# Mutating a minibinder against a HicB family protein

The target was a bacterial HicB family protein.

Target sequence: MNTADRYTYRVVWSDEDQEYVGTVAELPSLSWLAADSAEALVGIRRLAADVVKDMEAAGETPPLPLHDRHYSGKFQVRIPPEIHRRLALEAAEDHISLNRLIAARLA

Starting minibinder sequence: MSFSYELQKLLRSVEEFSDEVIERIKRLAVEAAKKGEDIHLVTFILGLFIEKAPEEYAEKIREILEEVEEIYAAQ

Folding the sequences together gives this model.
Amino acid sequence: MNTADRYTYRVVWSDEDQEYVGTVAELPSLSWLAADSAEALVGIRRLAADVVKDMEAAGETPPLPLHDRHYSGKFQVRIPPEIHRRLALEAAEDHISLNRLIAARLA
Amino acid sequence: MSFSYELQKLLRSVEEFSDEVIERIKRLAVEAAKKGEDIHLVTFILGLFIEKAPEEYAEKIREILEEVEEIYAAQ
């Protein structure tokens, strides 16, 4: 089974191209256009599989599928100080922690 | 619109290969490489051209592929 089989694919209509565009989240520089949405999906899947094969042959590590990655729920963000202040004041006014406020907003 | 996208459009539209078609393929692929478009997309499309073309023209496209790979390597 090719690693690309577990990648996240999308097919969306493009008004600019008047065609469907297949994309893959793990390889964001890739796209495949087709008049038929099923063909766009087949095409982008083939392209991604070939890219993974080529990377492996060159000794490069393909990206890990998004669904296979570990997400602890702990991470750091950098935000403008003004946004930080606004969130902190709102959390205080609501009598909840900043973490709880942010978690509720992201849900 | 990217040169890679124009190359893909050409792949879908070509019915018969000729020296004119080969020159169009070369121009689009070389320009894509010079602009730094994704090497994997360009080389994948060239590979599909090679599968589709009669052997006389497929050999010319393999030469284009080699030229494109050299352009990417120089960047």
């Amino acid at each position: 089974m090719n690693t690309a089989d577990r990648y996240t694919y999308r097919v969306v209509w493009s008004d600019e191209d008047q065609e469907y565009v297949g994309t893959v989240a793990e390889l964001p520089s890739l796209s495949w256009l087709a008049a038929d949405s099923a063909e766009a999906l087949v095409g982008i899947r083939r392209l991604a599989a070939d890219v993974v094969k080529d990377m492996e042959a060159a000794g490069e590590t393909p990206p890990l599928p998004l669904h296979d990655r570990h997400y602890s729920g702990k991470f750091q963000v950098r935000i403008p100080p003004e946004i930080h202040r606004r969130l902190a004041l709102e959390a205080a006014e609501d009598h909840i922690s900043l973490n709880r406020l942010i978690a509720a907003r992201l849900a | 619109m990217s040169f890679s996208y124009e190359l893909q459009k050409l792949l879908r539209s070509v019915e018969e290969f000729s020296d004119e078609v080969i020159e169009r393929i070369k121009r689009l692929a070389v320009e894509a490489a010079k602009k730094g478009e994704d090497i994997h997309l360009v080389t994948f499309i060239l590979g599909l051209f090679i599968e589709k073309a009669p052997e006389e023209y497929a050999e010319k496209i393999r030469e284009i592929l080699e030229e494109v790979e050299e352009i990417y390597a120089a960047q």

All structures and binding changes described here were computed predictions, not laboratory measurements.

## Candidate 1: Asp38Thr and Phe44Met

All told, the Asp38Thr/Phe44Met variant was predicted to bind far more weakly than the starting design. Originally, the binder's loop residue Asp38 hydrogen-bonded to target Ser29, while Phe44 in helix 3 lay against target Trp32, Arg46, Leu47 and Asp50. The mutant could not be placed reliably on the target. Losing a broad aromatic ring may have hurt, but neither mutation was tested alone, and both were dropped.

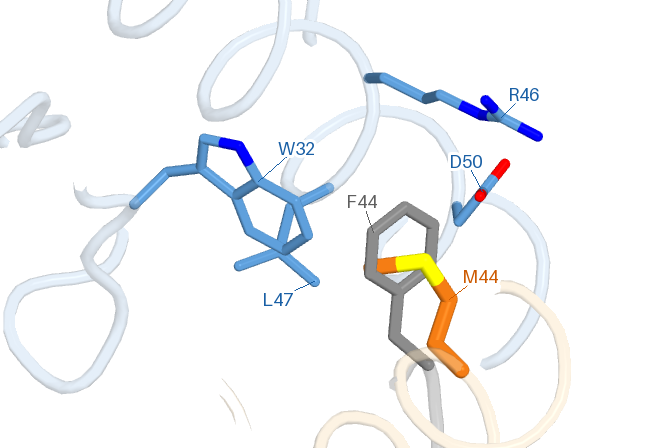
Phe44Met beside target Trp32, Arg46, Leu47 and Asp50, with the old side chain gray, the new one orange and target residues blue. Each close-up shows one of several predicted models, with close polar atoms joined by dashes; the text follows the consensus of the predictions, so the two can differ.

## Candidate 2: Tyr5Lys, Thr43Lys and Glu69Lys

Incorporating Tyr5Lys, Thr43Lys and Glu69Lys greatly boosted predicted affinity over the starting design. In binder helix 1, Lys5 kept the tyrosine's contact with target Leu33 and added a salt bridge to target Asp17. In helix 3, Thr43 had made no lasting contact, whereas Lys43 paired with target Asp54. Position 69, in helix 4, stayed out of the interface.

Lysine carries a positive charge on a long, flexible chain, so reaching these acidic residues probably explained the gain. All three mutations were carried forward.

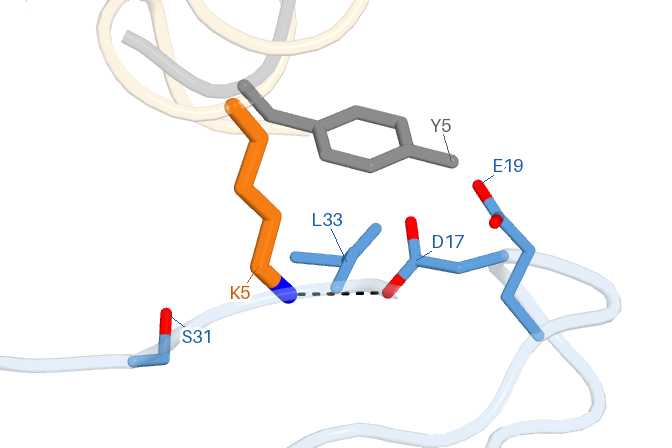
Tyr5Lys with target Asp17, Glu19, Ser31 and Leu33.

## Candidate 3: Met1Ser, Lys9Thr and Leu48Asp

The Met1Ser/Lys9Thr/Leu48Asp variant's modelled binding fell far short of the best design so far. Leu48 in binder helix 3 had rested against target Trp32, and Asp48 traded that for a salt bridge to target Arg46. The binder's terminal Met1 and helix 1 Lys9 had grazed the region around target Asp17, which their replacements no longer did. The new charge pair apparently could not make up for these losses, and the candidate was discarded.

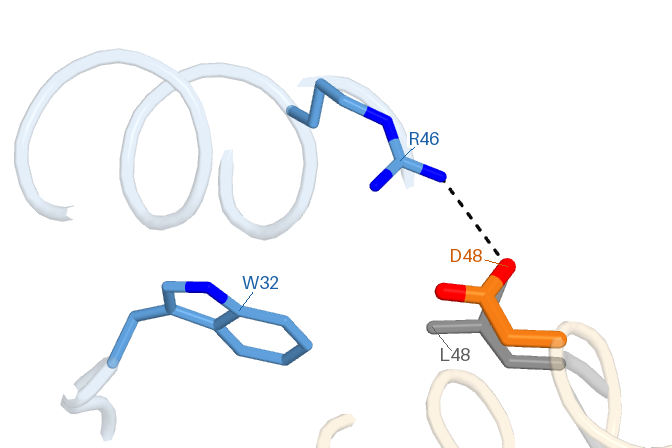
Leu48Asp beside target Trp32 and Arg46.

## Candidate 4: Ser4Thr and Leu41Tyr

The Ser4Thr/Leu41Tyr variant was predicted to bind more strongly than the best design so far. Leu41 in binder helix 3 had touched target Leu47. Tyr41 kept that contact, reached target Leu30 and hydrogen-bonded to the backbone of target Ser31. Binder Gln8 and Arg12 also gained hydrogen bonds to the target backbone, although Asp38 lost its bond to target Ser29.

Position 4 in helix 1 made no consistent contact either way, so the likelier contributor was tyrosine, whose ring and hydroxyl suit a nonpolar patch edged by backbone. Both mutations were kept.

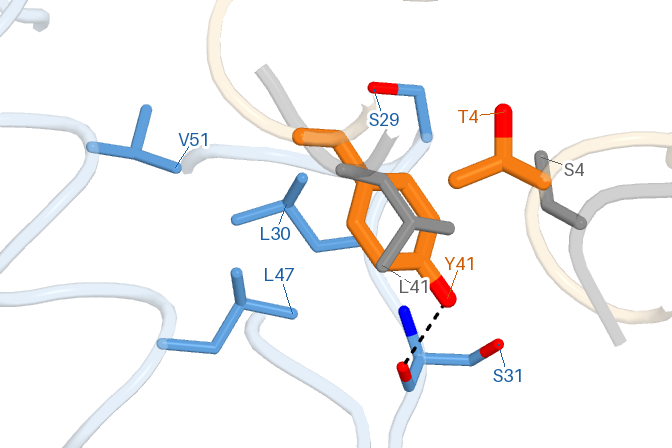
Leu41Tyr and Ser4Thr, shown with target Ser29, Leu30, Ser31, Leu47 and Val51.

## Candidate 5: Lys5Arg, Tyr41Asn and Glu67Lys

Introducing Lys5Arg, Tyr41Asn and Glu67Lys reduced predicted affinity. Binder Arg5 preserved the lysine's contacts and added target Val21, while position 67 in helix 4 remained uninvolved. Asn41 still touched target Leu30 and bonded to the Ser31 backbone, but no longer reached Leu47. The backbone bonds recently gained by binder Gln8 and Arg12 also disappeared. A shorter side chain at 41 plausibly filled the site less well, and the best design so far stood.

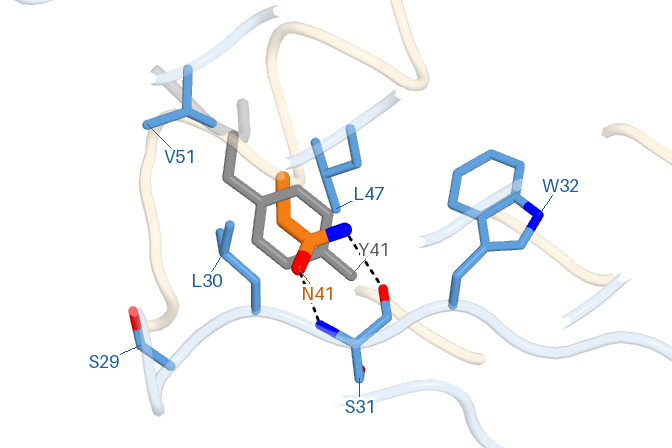
Tyr41Asn among target residues including Leu30, Ser31 and Leu47.

## Candidate 6: Tyr41Asp and Phe44Asn

In predicted binding, the Tyr41Asp/Phe44Asn variant underperformed the best design so far by a wide margin. The binder's two helix 3 rings had covered a surface that included target Leu30, Trp32 and Leu47. With small polar residues in their place, no dependable bound arrangement emerged. Aspartate and asparagine are costly to pull out of water and probably suited this greasy surface poorly. Neither was retained.

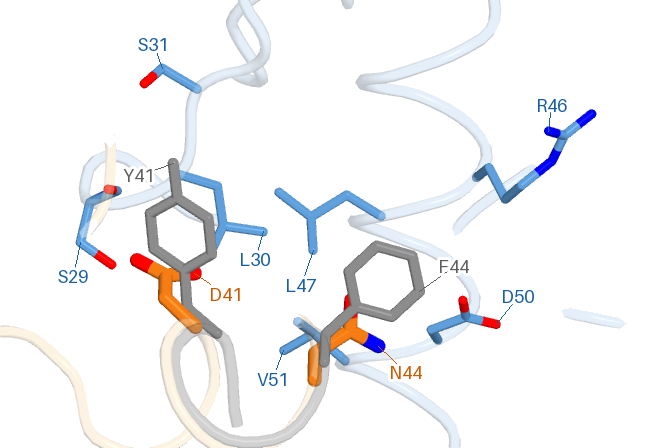
Tyr41Asp and Phe44Asn with target residues including Leu30, Ser31, Leu47 and Asp50.

## Candidate 7: His40Phe, Lys43Asn and Leu48Arg

Overall, the His40Phe/Lys43Asn/Leu48Arg variant was computed to bind more weakly. His40 in binder helix 3 had nestled against target Val51, Asp54 and Met55 while hydrogen-bonding to Asp54 and Glu60. Phe40 touched more of the target but could not form those bonds. Asn43 gave up the salt bridge to target Asp54, and Arg48 left target Trp32 to sit near the similarly charged Arg46. Any of these changes could have outweighed a new bridge between binder Glu51 and target Arg46. All were dropped.

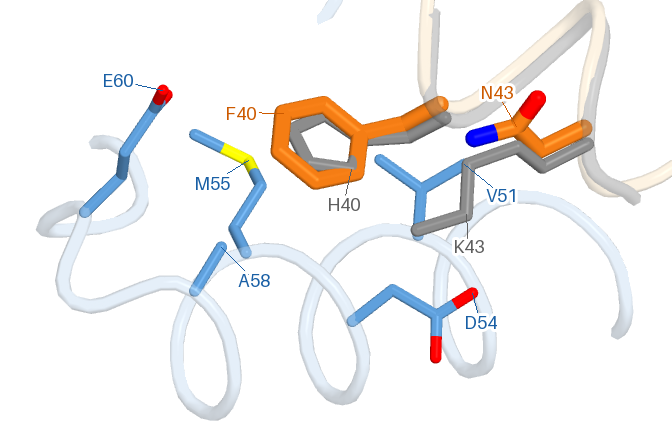
His40Phe and Lys43Asn with target Val51, Asp54, Met55, Ala58 and Glu60.

## Candidate 8: Arg12Glu and Tyr41Ser

Incorporating Arg12Glu and Tyr41Ser lowered expected affinity. Arg12 in binder helix 1 had formed a salt bridge with target Glu19 and a hydrogen bond to the Leu33 backbone. Glu12 instead put a negative charge beside Glu19, although binder Lys9 switched over from target Asp17 to pair with it. Ser41 only skimmed the patch that tyrosine had covered. Both repulsion and lost packing probably contributed, and the pair was set aside.

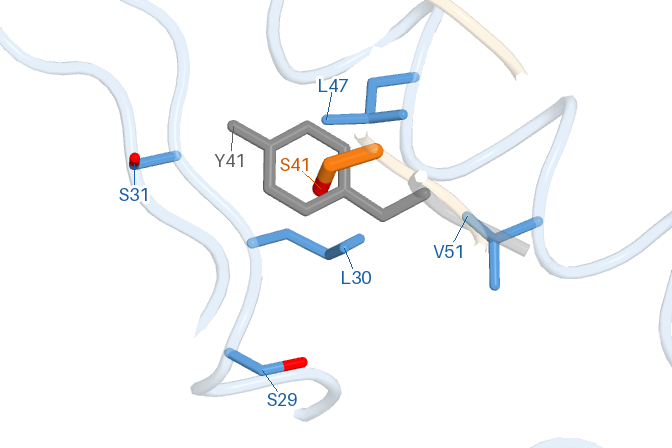
Tyr41Ser beside target Ser29, Leu30, Ser31, Leu47 and Val51.

## Candidate 9: Lys5Tyr and Lys43His

The Lys5Tyr/Lys43His variant's predicted binding lagged far behind the best design so far. Binder Tyr5 still contacted target Leu33 and hydrogen-bonded to Asp17, and His43 hydrogen-bonded to target Asp54. In each case, though, a salt bridge had given way to a bond from a largely neutral side chain. This suggested that positive charge mattered at one or both positions, and the lysines stayed.

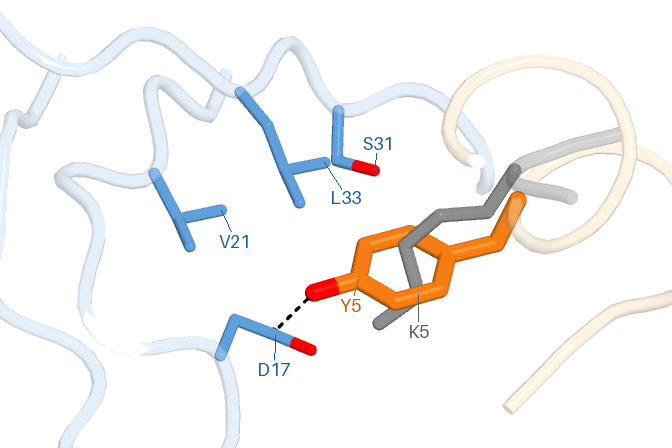
Lys5Tyr with target Asp17, Val21, Ser31 and Leu33.

## Candidate 10: Lys5Arg and His40Glu

The Lys5Arg/His40Glu variant was predicted to bind much more weakly and was rejected. Its placement was too uncertain to reveal new contacts. Binder Arg5 had maintained the bridge to target Asp17 in candidate 5, which made Glu40 the stronger suspect. It put a negative charge where histidine had bonded to the target's acidic Asp54 and Glu60.

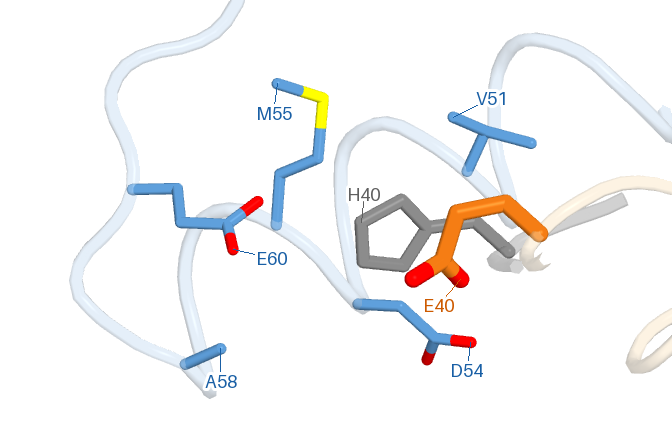
His40Glu with target Val51, Asp54, Met55, Ala58 and Glu60.

## Candidate 11: Lys9Asn, Asp38Tyr and Ile45Tyr

Adding Lys9Asn, Asp38Tyr and Ile45Tyr sharply reduced modelled affinity. Beforehand, binder Lys9 had paired with target Asp17, loop residue Asp38 had brushed target Ser29, and Ile45 in helix 3 had leaned on target Trp32. No trustworthy complex was obtained afterwards. Lost charge or crowding by the tyrosines might have been responsible, and none of the mutations was kept.

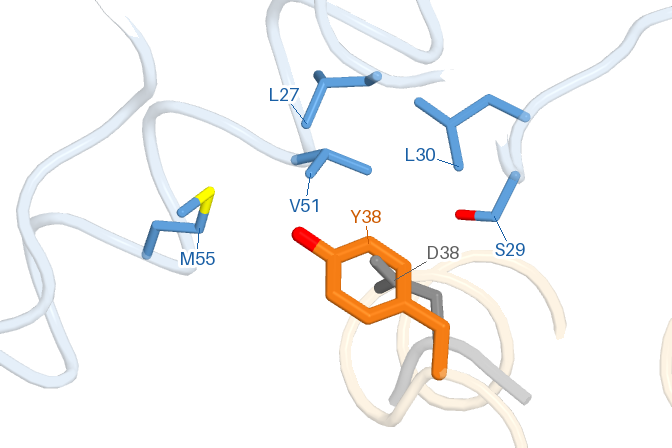
Asp38Tyr with target Leu27, Ser29, Leu30, Val51 and Met55.

## Candidate 12: Met1Val, His40Arg and Tyr41Asp

The Met1Val/His40Arg/Tyr41Asp variant's computed binding greatly underperformed the best design so far, which stayed in place. Binder Arg40 still touched target Val51 but bonded to Ser29 instead of Asp54 and Glu60. Asp41 retained target Leu30 while losing Leu47 and the Ser31 backbone bond. Val1 gave up only a glancing contact with target Glu16, so the helix 3 mutations seemed the likelier cause.

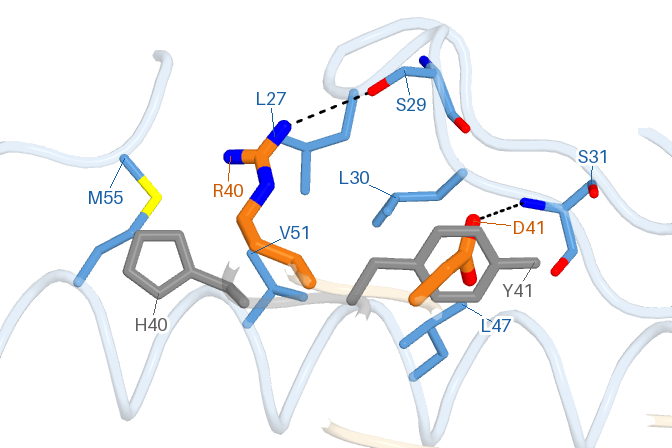
His40Arg and Tyr41Asp with target residues including Ser29, Leu30, Leu47 and Val51.

## Candidate 13: Arg12Leu and His40Tyr

Taken as a whole, the Arg12Leu/His40Tyr variant was expected to bind far more weakly. Binder Leu12 lay against target Leu33 but lacked arginine's backbone bond and its salt bridge to target Glu19. Tyr40 kept a hydrogen bond to target Glu60 but not to Asp54, which also lost its bridge to binder Lys43. Added nonpolar contact apparently could not replace these polar links, and both mutations were discarded.

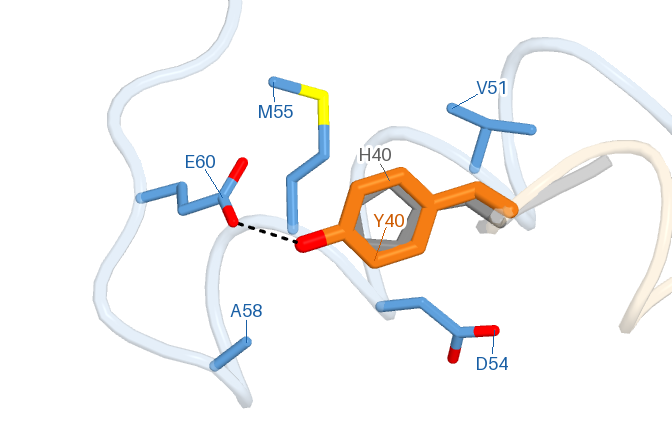
His40Tyr beside target Val51, Asp54, Met55, Ala58 and Glu60.

## Candidate 14: His40Arg and Phe44Trp

Incorporating His40Arg and Phe44Trp cut predicted affinity steeply. Binder Arg40 formed a salt bridge with target Glu60, and Trp44 hydrogen-bonded to target Asp50 while keeping most of phenylalanine's contacts. However, target Asp54 lost its links to both binder positions 40 and 43. That loss, or the bulk of tryptophan, may have outweighed the new bonds. Neither mutation went forward.

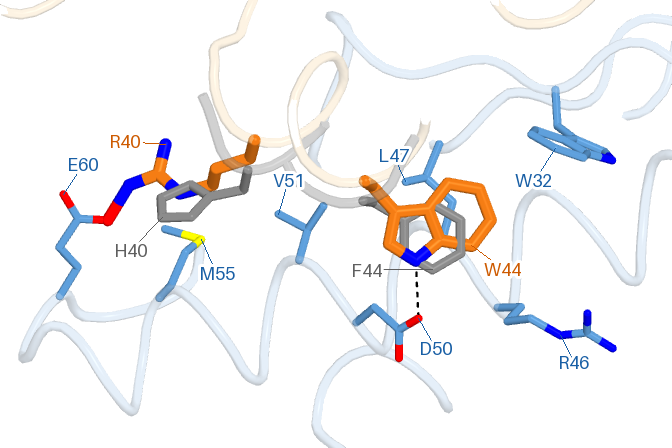
His40Arg and Phe44Trp with target residues including Trp32, Asp50, Met55 and Glu60.

## Candidate 15: Ile45Val and Leu48Ile

The Ile45Val/Leu48Ile variant's predicted binding trailed the best design so far. Both original residues in binder helix 3 had contacted target Trp32. Ile48 still did, but the shorter Val45 no longer touched the target consistently. Even conservative swaps seemed able to loosen the fit around this tryptophan, so the originals remained.

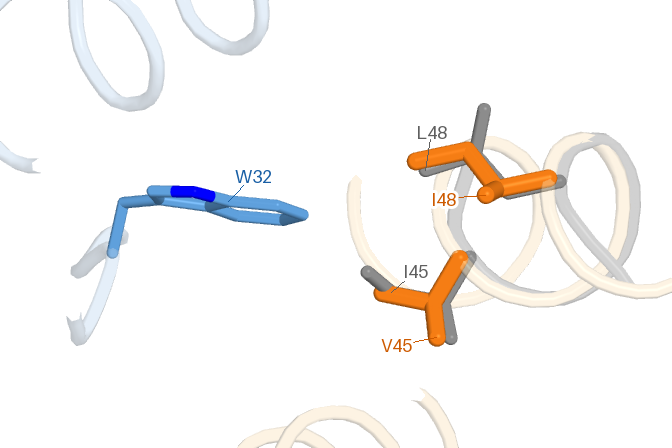
Leu48Ile and Ile45Val beside target Trp32.

## Candidate 16: Asp38Asn and Phe44Tyr

All told, the Asp38Asn/Phe44Tyr variant was predicted to bind more strongly, and it became the best design so far. In the binder's loop, Asn38 brushed target Ser29, as aspartate had, and also Leu30. In helix 3, Tyr44 kept the ring's contacts with target Trp32, Leu47 and Asp50, though not Arg46. These small shifts did not explain the gain. Removing a negative charge near an acidic target surface may have helped, but the mutations were not tested separately.

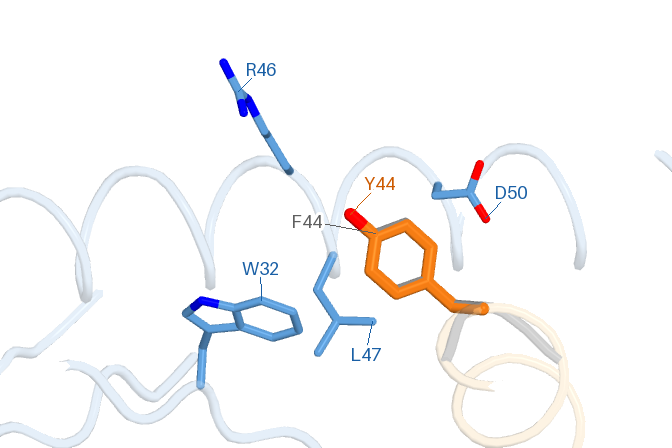
Phe44Tyr with target Trp32, Arg46, Leu47 and Asp50.

## Candidate 17: Lys26Glu and His40Trp

Introducing Lys26Glu and His40Trp reduced computed affinity. Position 26 in binder helix 2 stayed clear of the target. Trp40 added contact with target Ala58 and kept a hydrogen bond to Glu60, but target Asp54 lost both its hydrogen bond from position 40 and its bridge to binder Lys43. As with tyrosine, a larger ring appeared to disturb this polar cluster. Both mutations were dropped.

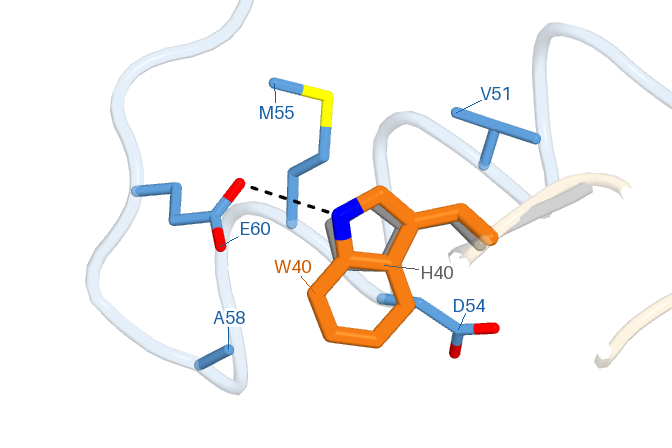
His40Trp with target Val51, Asp54, Met55, Ala58 and Glu60.

## Candidate 18: Asn38Gln and His40Asn

The Asn38Gln/His40Asn variant's modelled binding fell far below the best design so far. Binder Gln38 made the same faint contacts as asparagine. Asn40 still touched target Val51 and Asp54 but lost Met55 and the hydrogen bonds to Asp54 and Glu60, while binder Gln8 lost its bond to the target's Ser31 backbone. Polarity without histidine's ring and reach seemed insufficient, and the candidate was rejected.

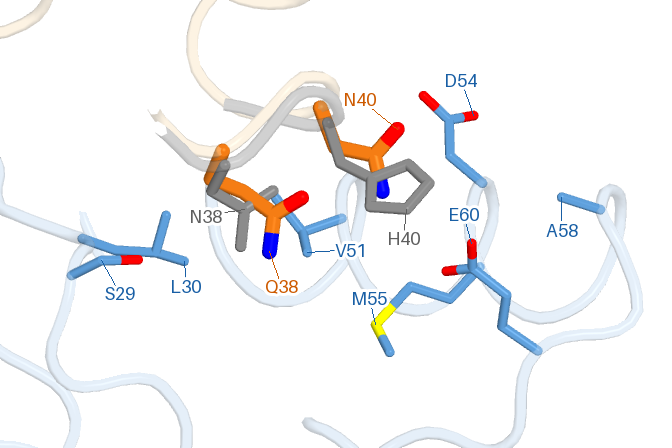
His40Asn and Asn38Gln with target residues including Ser29, Val51, Asp54 and Glu60.

## The overall best design

Candidate 16 finished on top, with a confidently modelled interface and far better predicted binding than the start. It carried Ser4Thr, Tyr5Lys, Asp38Asn, Leu41Tyr, Thr43Lys, Phe44Tyr and Glu69Lys.

Final sequence: MSFTKELQKLLRSVEEFSDEVIERIKRLAVEAAKKGENIHYVKYILGLFIEKAPEEYAEKIREILEEVKEIYAAQ

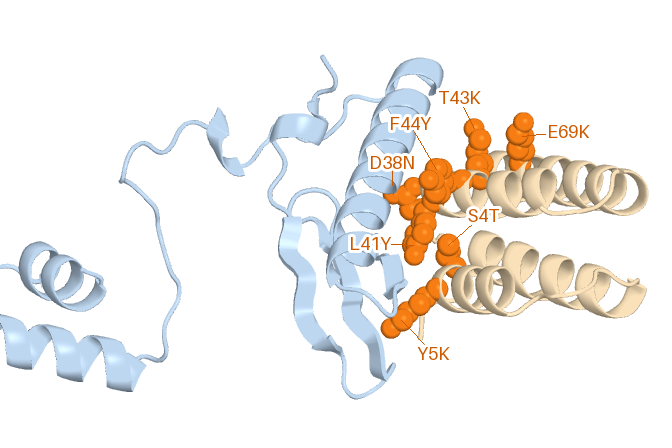
The final complex, with the target pale blue, the binder pale orange and side chains that differ from the start as orange spheres.

## What this target wanted from a binder

Mutations came in groups, so the preferences of individual positions remained inferences. On binder helix 1, the predictions favored positive side chains: Lys5 and Lys9 facing target Asp17, and Arg12 facing target Glu19. Binder Gln8 added hydrogen bonds to the target backbone at Ser31 and Leu33.

On helix 3, they favored tyrosine at 41, spanning target Leu30 and Leu47 and bonding to the Ser31 backbone, and a six-membered aromatic ring at 44, tyrosine in the best design. That ring joined the binder's nonpolar Ile45 and Leu48 around target Trp32. Binder His40 bonded to target Asp54 and Glu60, with Lys43 also pairing with Asp54, and every candidate that replaced either residue fared worse.

The predictions argued against acidic residues at binder positions 12 and 40, small polar residues at 41 and 44, charges at 48, and resizing Ile45. Above all, they favored keeping the polar links to target Asp54 and the nonpolar cover over Trp32 and Leu47, even when giving them up brought new contacts elsewhere.